Reshaping an antibody against a Sphingomonas spore coat protein U domain

The target was a spore coat protein U domain-containing protein from Sphingomonas: MLGLSGQYRRNGGQALVDLGELSEGIAKVPLNMTVASTRAYRLEFVSKNNGQLRMADSNWSVPYQLMIGEKTLSLGSTANYTSSNTDPTRESLPMRFVIGSVAGKRAGLYSDLITVSIAPR

The starting binder was an antibody Fv, with each chain numbered sequentially: VH: EVQLVESGGGVVQPGGSLRLSCVASGFTFSKTSMNWVRQAPGKGLEWVAFVFPKNGEKYYAESVRGRFTISRDDSKNTVFLQMDSLRPEDTAIYYCAKEDIYESDDDDVVIVAHWGQGTLVTVSS VL: QSALTQPASVSGSPGQSITISCTGTTSDVEDYDFLSWYQQHPGKAPKAIIFDANKRLSGISNRFSGSKFGNTASLTISGLQAEDEADYYCAALYNLTETLFGGGTKVTVL

The two are predicted to dock like this:
């Protein structure tokens, strides 16, 4: 079972996370993923834009990575977080966005969609 | 056998403070999230507070935020509720409750499966 | 504030079936199924009876059944018996942290 807590808004069946004005480094938006599992688990992350915040109808993008707990995940392909526990567990994992260079980027709205799933390890 | 034993209830004046304790046994306490749930006389159940394992993140009902503090001591298998600035509407039986995680067809699910017998808190002038 | 709406009371005669409804707003129920139902006899702690909308906990009579359709969950008690007279609560879990309880339904056996 997977949930989200912290600074986000519900938008239909999705969570909207507003990072504000992008700057290189860890975005200052507090989020945690909450997990309940009867066994060792794996979180699977799939970015629609392959780890890029993209401006709609353009080729402009800002690269980013995902931090889950203390682990940094590249979203260029399917990314995995594997639980360290093998027993039934209840966890709250810090979730942070690590923004790449914004130098020379066109001003506008940049976005991406991440699909998160939980599976047995 | 899971057991949850609450203590620390009593009569206190408005503006006073009280600390509830719940001693747990029969499960791995350090891996289990713990809840406080209250029930005012003749009323329904109201969730109060929640703490993740290892004295992790804490969550509060809006009615108690800033006045109540949940905490835990995993070495003593004990969860606490520190209640400050008490009001008459805080009068209730306070239950300590343990979550269970169950395997289901689609996903694992969480329910508040085990409850203590409760401790009565009365706030009156 | 989100709310899970239950009828204040439901009554039936011994041997009949009764149904208790639990309806949430779209924001309260959208993320997950109604997760649980609880039975509470006077002076006792609540007891979990149904989880994941329609699954009975161990030791719970098959006279208790749960279902969900859209934004409404239902608890049905068939073959109503005197010991079924109690308060019943539905509950849902929001983001694995906040538990939302319904207002409760008093069941009376006539």

The site lay mostly on target strands, taking in the N-terminus from Met1, a stretch around Thr34 to Thr38, and another from Asp87 to Ser92. All structures and outcomes here were computed, so every statement about affinity is a prediction with no measurement behind it. Each variant was built on the best design so far, the working design, and compared with it.

We begin in the light chain's CDR-L3, with asparagine 95 to aspartate. Predicted affinity was essentially unchanged. Asn95 had hydrogen bonded to the target's Tyr8 and to the backbone at Leu4 and Thr34. Aspartate gave up the Leu4 bond and formed a salt bridge with target Arg10, perhaps an even exchange. The starting design stayed in place.

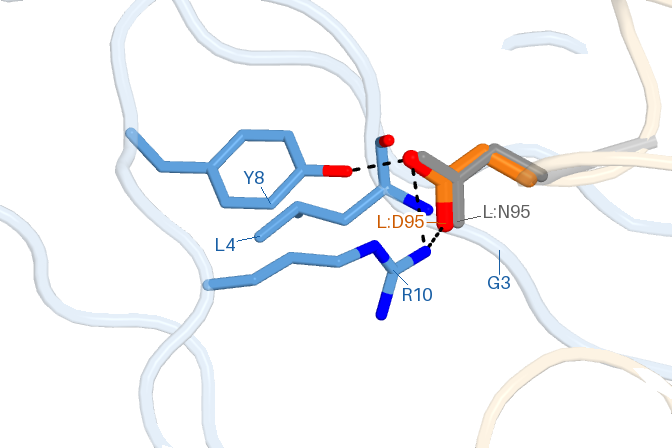
Light asparagine 95 to aspartate near target Leu4, Tyr8 and Arg10, with the old side chain gray, the new one orange and target residues blue. Only one of the repeated predictions is pictured each time, with dashes for its possible hydrogen bonds; the text follows the consensus of the predictions, so the two can differ.

The next variant combined heavy isoleucine 101 to phenylalanine, heavy aspartate 107 to tryptophan and light glutamate 30 to glycine. It underperformed in silico and was dropped. In CDR-H3, Ile101 had rested against target Ala36, Thr38 and Thr89, and Asp107 had hydrogen bonded to the backbone of target Met1. Light Glu30 had no lasting contact. The variant could not be placed reliably on the target, so crowding by the two aromatic rings is only a guess.

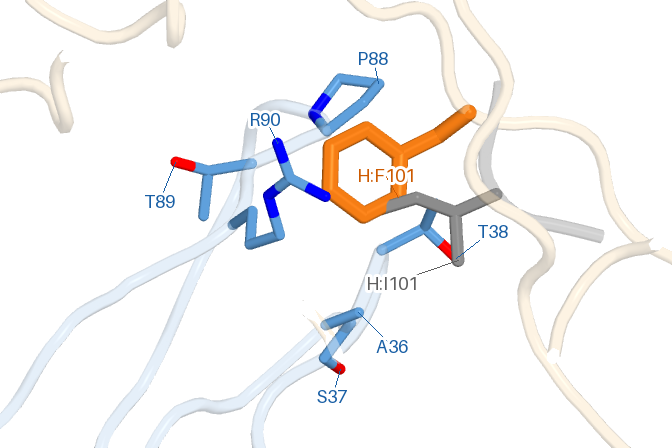
Heavy isoleucine 101 to phenylalanine, with target Ala36 to Thr38 and Pro88 to Arg90.

Light leucine 93 to tyrosine made no real difference to the score. This CDR-L3 leucine had no consistent partner on the target, and the larger tyrosine only grazed target Arg90. The extra bulk apparently found little to hold, and leucine stayed.

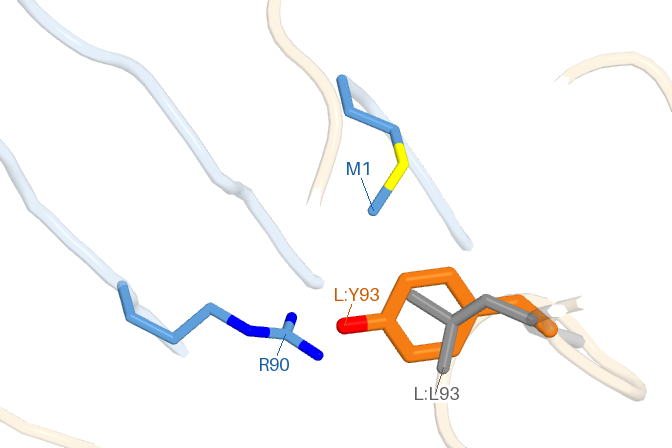
Light leucine 93 to tyrosine, with target Met1 and Arg90.

With heavy tyrosine 59 to phenylalanine, in CDR-H2, predicted affinity increased. Tyrosine had both packed against target Ser5 and hydrogen bonded to it. Phenylalanine, lacking the hydroxyl, kept only the packing, while nearby heavy Asn55 gained hydrogen bonds to the side chain and backbone of target Ser92. A polar group has to shed water to enter an interface, and this hydroxyl may not have repaid that cost. The variant became the working design.

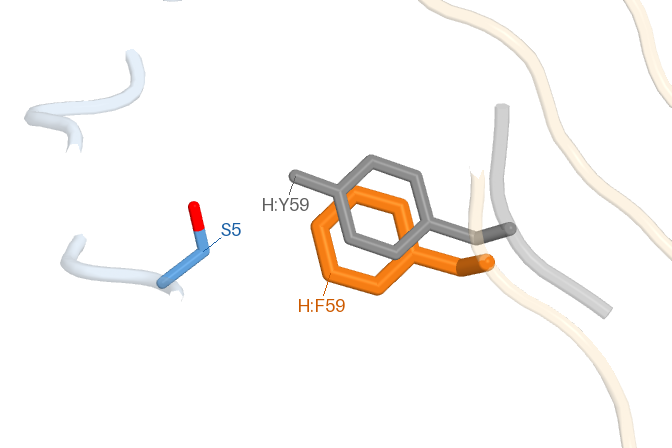
Heavy tyrosine 59 to phenylalanine beside target Ser5.

For heavy aspartate 108 to glutamate, the predicted effect was negative. This CDR-H3 aspartate had lain against target Ser37 and Thr38, hydrogen bonding to both the side chain and backbone of Thr38. Glutamate still packed there but made neither bond, and heavy Asp107 lost its bond to target Met1. The charge was the same, so one extra methylene probably spoiled the geometry. Aspartate was retained.

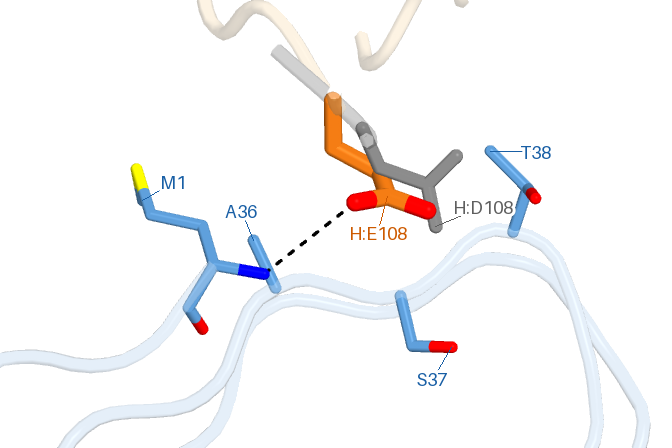
Heavy aspartate 108 to glutamate, with target Met1, Ala36, Ser37 and Thr38.

Then three residues became glycine together: heavy lysine 54, heavy glutamate 57 and light leucine 96. The variant scored about level with the working design. Gone were the salt bridge from heavy Lys54 to target Glu91, the hydrogen bonds from heavy Glu57 to target Ser5, Asn32 and Ser92, and the packing of light Leu96 on target Met1. Heavy Asn55 also let go of Ser92, although light 96 kept its backbone bond to target Arg90. The contacts do not explain why so much loss cost so little. None of the glycines was kept.

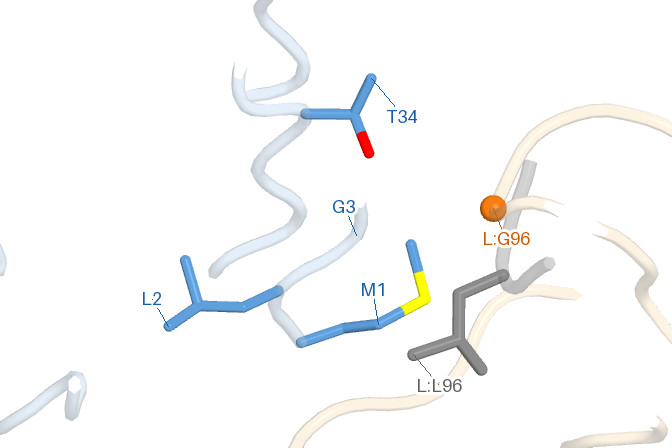
Light leucine 96 to glycine, with target Met1, Leu2, Gly3 and Thr34.

Heavy serine 33 to leucine came paired with light asparagine 95 to leucine, and predicted affinity was higher. In CDR-H1, Ser33 had hardly reached target Arg90, whereas leucine packed against it. Light Asn95, by now only loosely touching the target, gave way to a leucine lying against Arg10. Arginine has a hydrocarbon stem and a flat head that nonpolar side chains can cover, which may explain the gain despite a lost backbone bond from light Leu96 to Arg90. Neither mutation can take the credit alone, and both were carried forward.

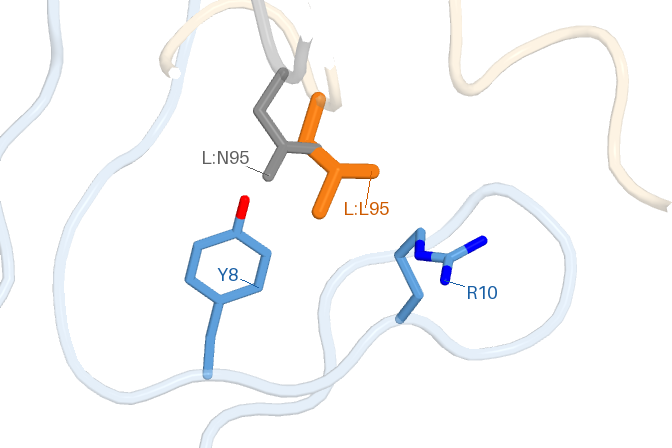
Light asparagine 95 to leucine, with target Tyr8 and Arg10.

Heavy isoleucine 101 to proline was far inferior by the score. Isoleucine had been packing against target Ala36 and Arg90, while proline met only Pro88, and light Leu93 lost a contact it had acquired with target Met1. Proline restricts the backbone and removes its amide hydrogen, so it may have distorted CDR-H3 as well as filling the space poorly. It was discarded.

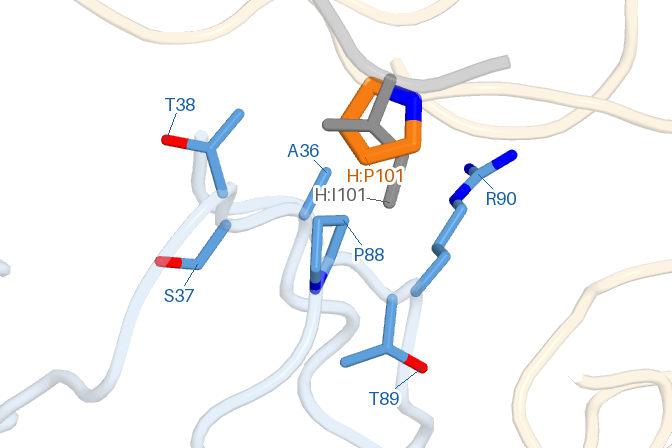
Heavy isoleucine 101 to proline, with target Ala36, Pro88, Arg90 and their neighbors.

Another variant took heavy lysine 54 to glutamine, heavy glutamate 57 to glutamine and light leucine 95 to aspartate. Predicted affinity held roughly steady. Heavy 54 lost its salt bridge to target Glu91, while heavy Gln57 kept the hydrogen bond to target Ser92 and added one to Ser5. Light Asp95 traded packing on target Arg10 for a salt bridge with it and a hydrogen bond to Tyr8. As with the glycines, the two CDR-H2 charges seemed dispensable, though offsetting effects were possible. The working design stood.

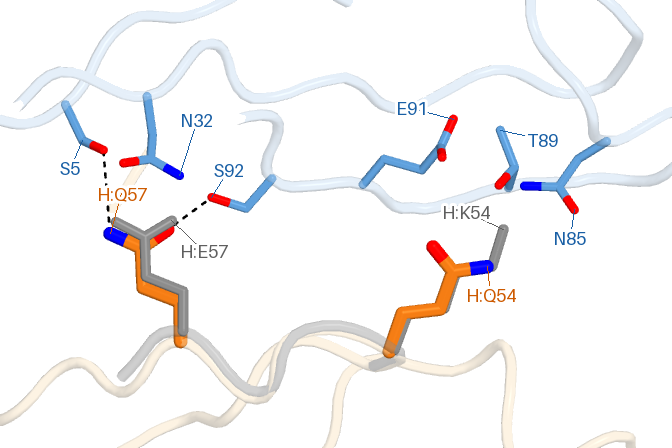
Heavy glutamate 57 and lysine 54, each to glutamine, with target Ser5, Asn32, Glu91 and Ser92.

On its own, light leucine 95 to methionine had a neutral predicted effect. The flexible, unbranched methionine lay against target Arg10 just as leucine had, suggesting that the contact needed no exact shape. Leucine remained.

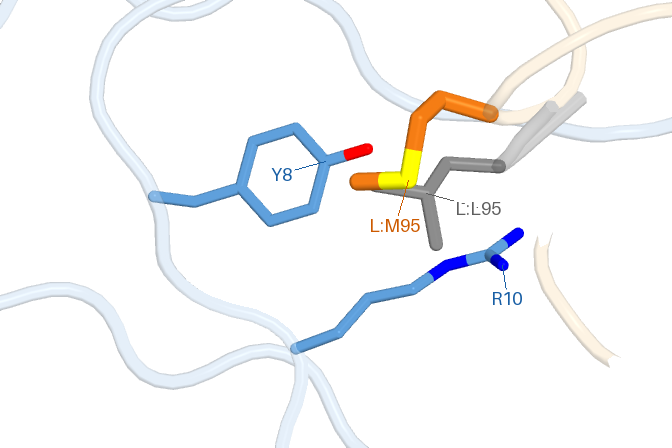
Light leucine 95 to methionine, with target Tyr8 and Arg10.

Light leucine 95 to threonine neither outperformed nor underperformed in silico. Although smaller and partly polar, threonine also packed on target Arg10. The position looked broadly tolerant, and the working design was left as it was.

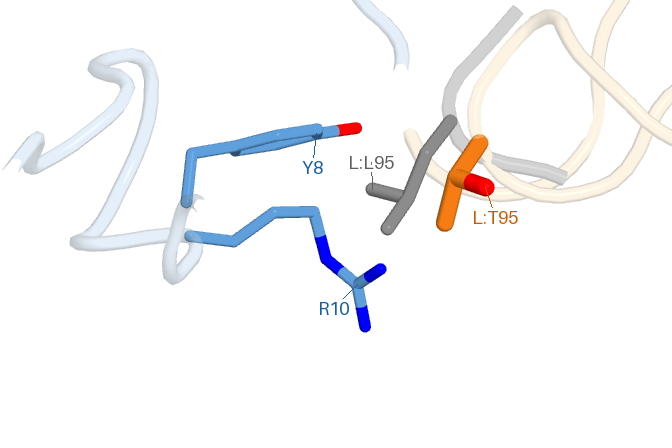
Light leucine 95 to threonine, with target Tyr8 and Arg10.

Next came heavy isoleucine 101 to valine, light glutamate 30 to glycine and light aspartate 31 to glutamate, which together raised predicted affinity. Where isoleucine had touched target Ala36 and Arg90, the shorter valine nestled among Ala36, Ser37, Pro88 and Thr89. In CDR-L1, position 30 stayed marginal and position 31 lost a salt bridge to target Arg10. Elsewhere, heavy Lys31 gained packing on target Asp87 and a backbone hydrogen bond to Thr89, and light Leu96 recovered its backbone bond to Arg90. Closer seating against this stretch is a plausible cause, but no single mutation was shown to be responsible. All three entered the working design.

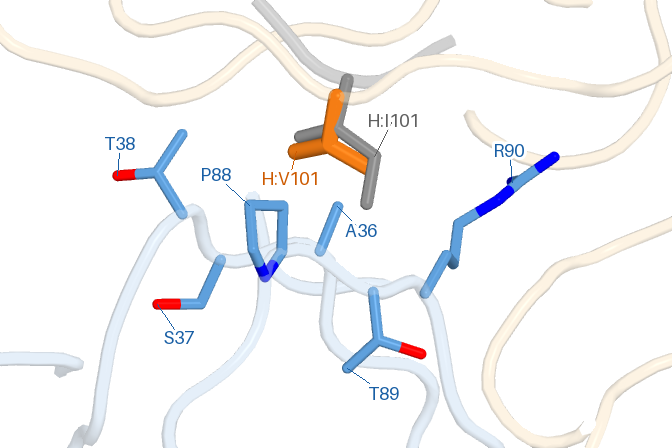
Heavy isoleucine 101 to valine, with target Ala36, Ser37, Pro88 and Thr89.

Three heavy mutations followed: lysine 31 to isoleucine, phenylalanine 59 to tyrosine and valine 101 to isoleucine. Predicted affinity was lower. Lys31 had held target Asp87 by a salt bridge and Thr89 through the backbone, whereas Ile31 merely packed on Pro88. Tyr59 hydrogen bonded to target Ser5 and Ser92, but heavy Glu57 lost its own bond to Ser5. Ile101 went back to touching Ala36 and Arg90. With three changes the cause was uncertain, and none was adopted.

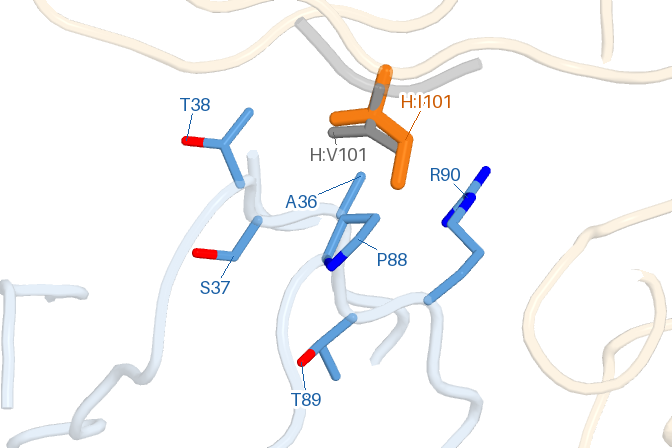
Heavy valine 101 to isoleucine, with target Ala36 to Thr38 and Pro88 to Arg90.

Taken alone, heavy phenylalanine 59 to tyrosine decreased predicted affinity. The hydroxyl bonded to target Ser5, but heavy Glu57 again lost its bond there, and heavy Val101 slipped off target Pro88. The hydroxyl seemed to displace a partner instead of adding one. This agreed with the earlier swap in the opposite direction, and phenylalanine stayed.

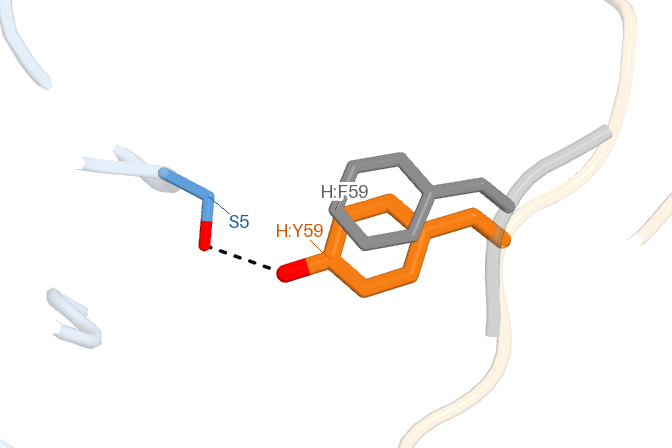
Heavy phenylalanine 59 to tyrosine beside target Ser5.

Heavy lysine 31 to isoleucine together with heavy phenylalanine 59 to tyrosine gave a much lower predicted affinity. Tyr59 bonded to target Ser5 as before, while Ile31 lost Asp87 and Thr89 and only skimmed Pro88 and Arg90. Heavy Val101 left Pro88 and Thr89, and light Leu96 lost its backbone bond to Arg90. Since tyrosine alone had cost less, the lysine probably helped anchor this edge of the site. The pair had also done less harm with isoleucine at heavy 101, so valine was not necessarily preferable in every setting. The variant was set aside.

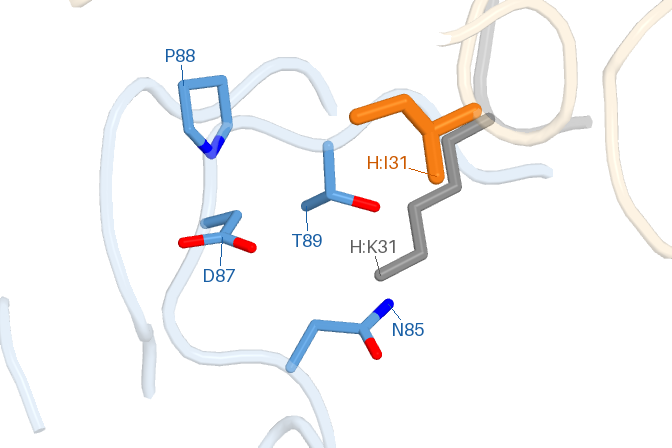
Heavy lysine 31 to isoleucine, with target Asn85, Asp87, Pro88 and Thr89.

The best design overall thus carried heavy Leu33, Phe59 and Val101 with light Gly30, Glu31 and Leu95. It was far superior to the start by the score, and its modelled interface was moderately confident.

Its sequence was: VH: EVQLVESGGGVVQPGGSLRLSCVASGFTFSKTLMNWVRQAPGKGLEWVAFVFPKNGEKFYAESVRGRFTISRDDSKNTVFLQMDSLRPEDTAIYYCAKEDVYESDDDDVVIVAHWGQGTLVTVSS VL: QSALTQPASVSGSPGQSITISCTGTTSDVGEYDFLSWYQQHPGKAPKAIIFDANKRLSGISNRFSGSKFGNTASLTISGLQAEDEADYYCAALYLLTETLFGGGTKVTVL

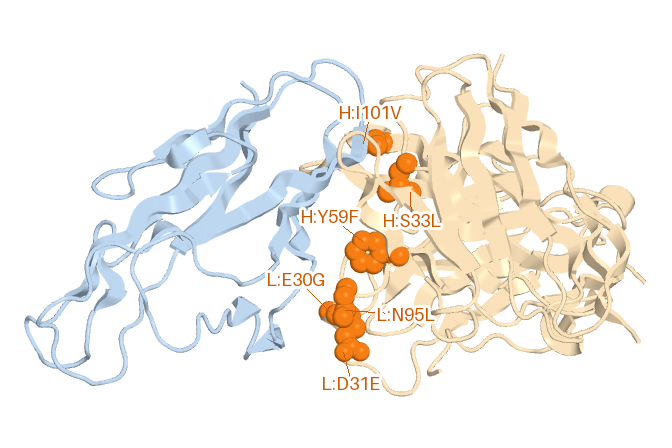
The final complex, with the target pale blue, the binder pale orange and side chains that differ from the start as orange spheres.

So what did this target want? The predictions favored lysine at heavy 31 facing target Asp87, a short aspartate at heavy 108 bonding to target Thr38, and phenylalanine at heavy 59 against target Ser5. At heavy 101 they favored a branched aliphatic residue, valine or isoleucine, beside target Ala36. Target Arg90 was the hub, covered by heavy Leu33, Phe52, Pro53 and Val110, salt bridged to heavy Glu99, and held by backbone bonds from light Leu96 and Thr97, although most of these were never varied. Light 95 accepted many side chains, and light 93 and heavy 54 and 57 also appeared forgiving. The predictions argued against proline at heavy 101, a longer acid at heavy 108, a hydroxyl on the ring at heavy 59, isoleucine in place of heavy Lys31 and, more tentatively, large aromatics at heavy 101 and 107 together.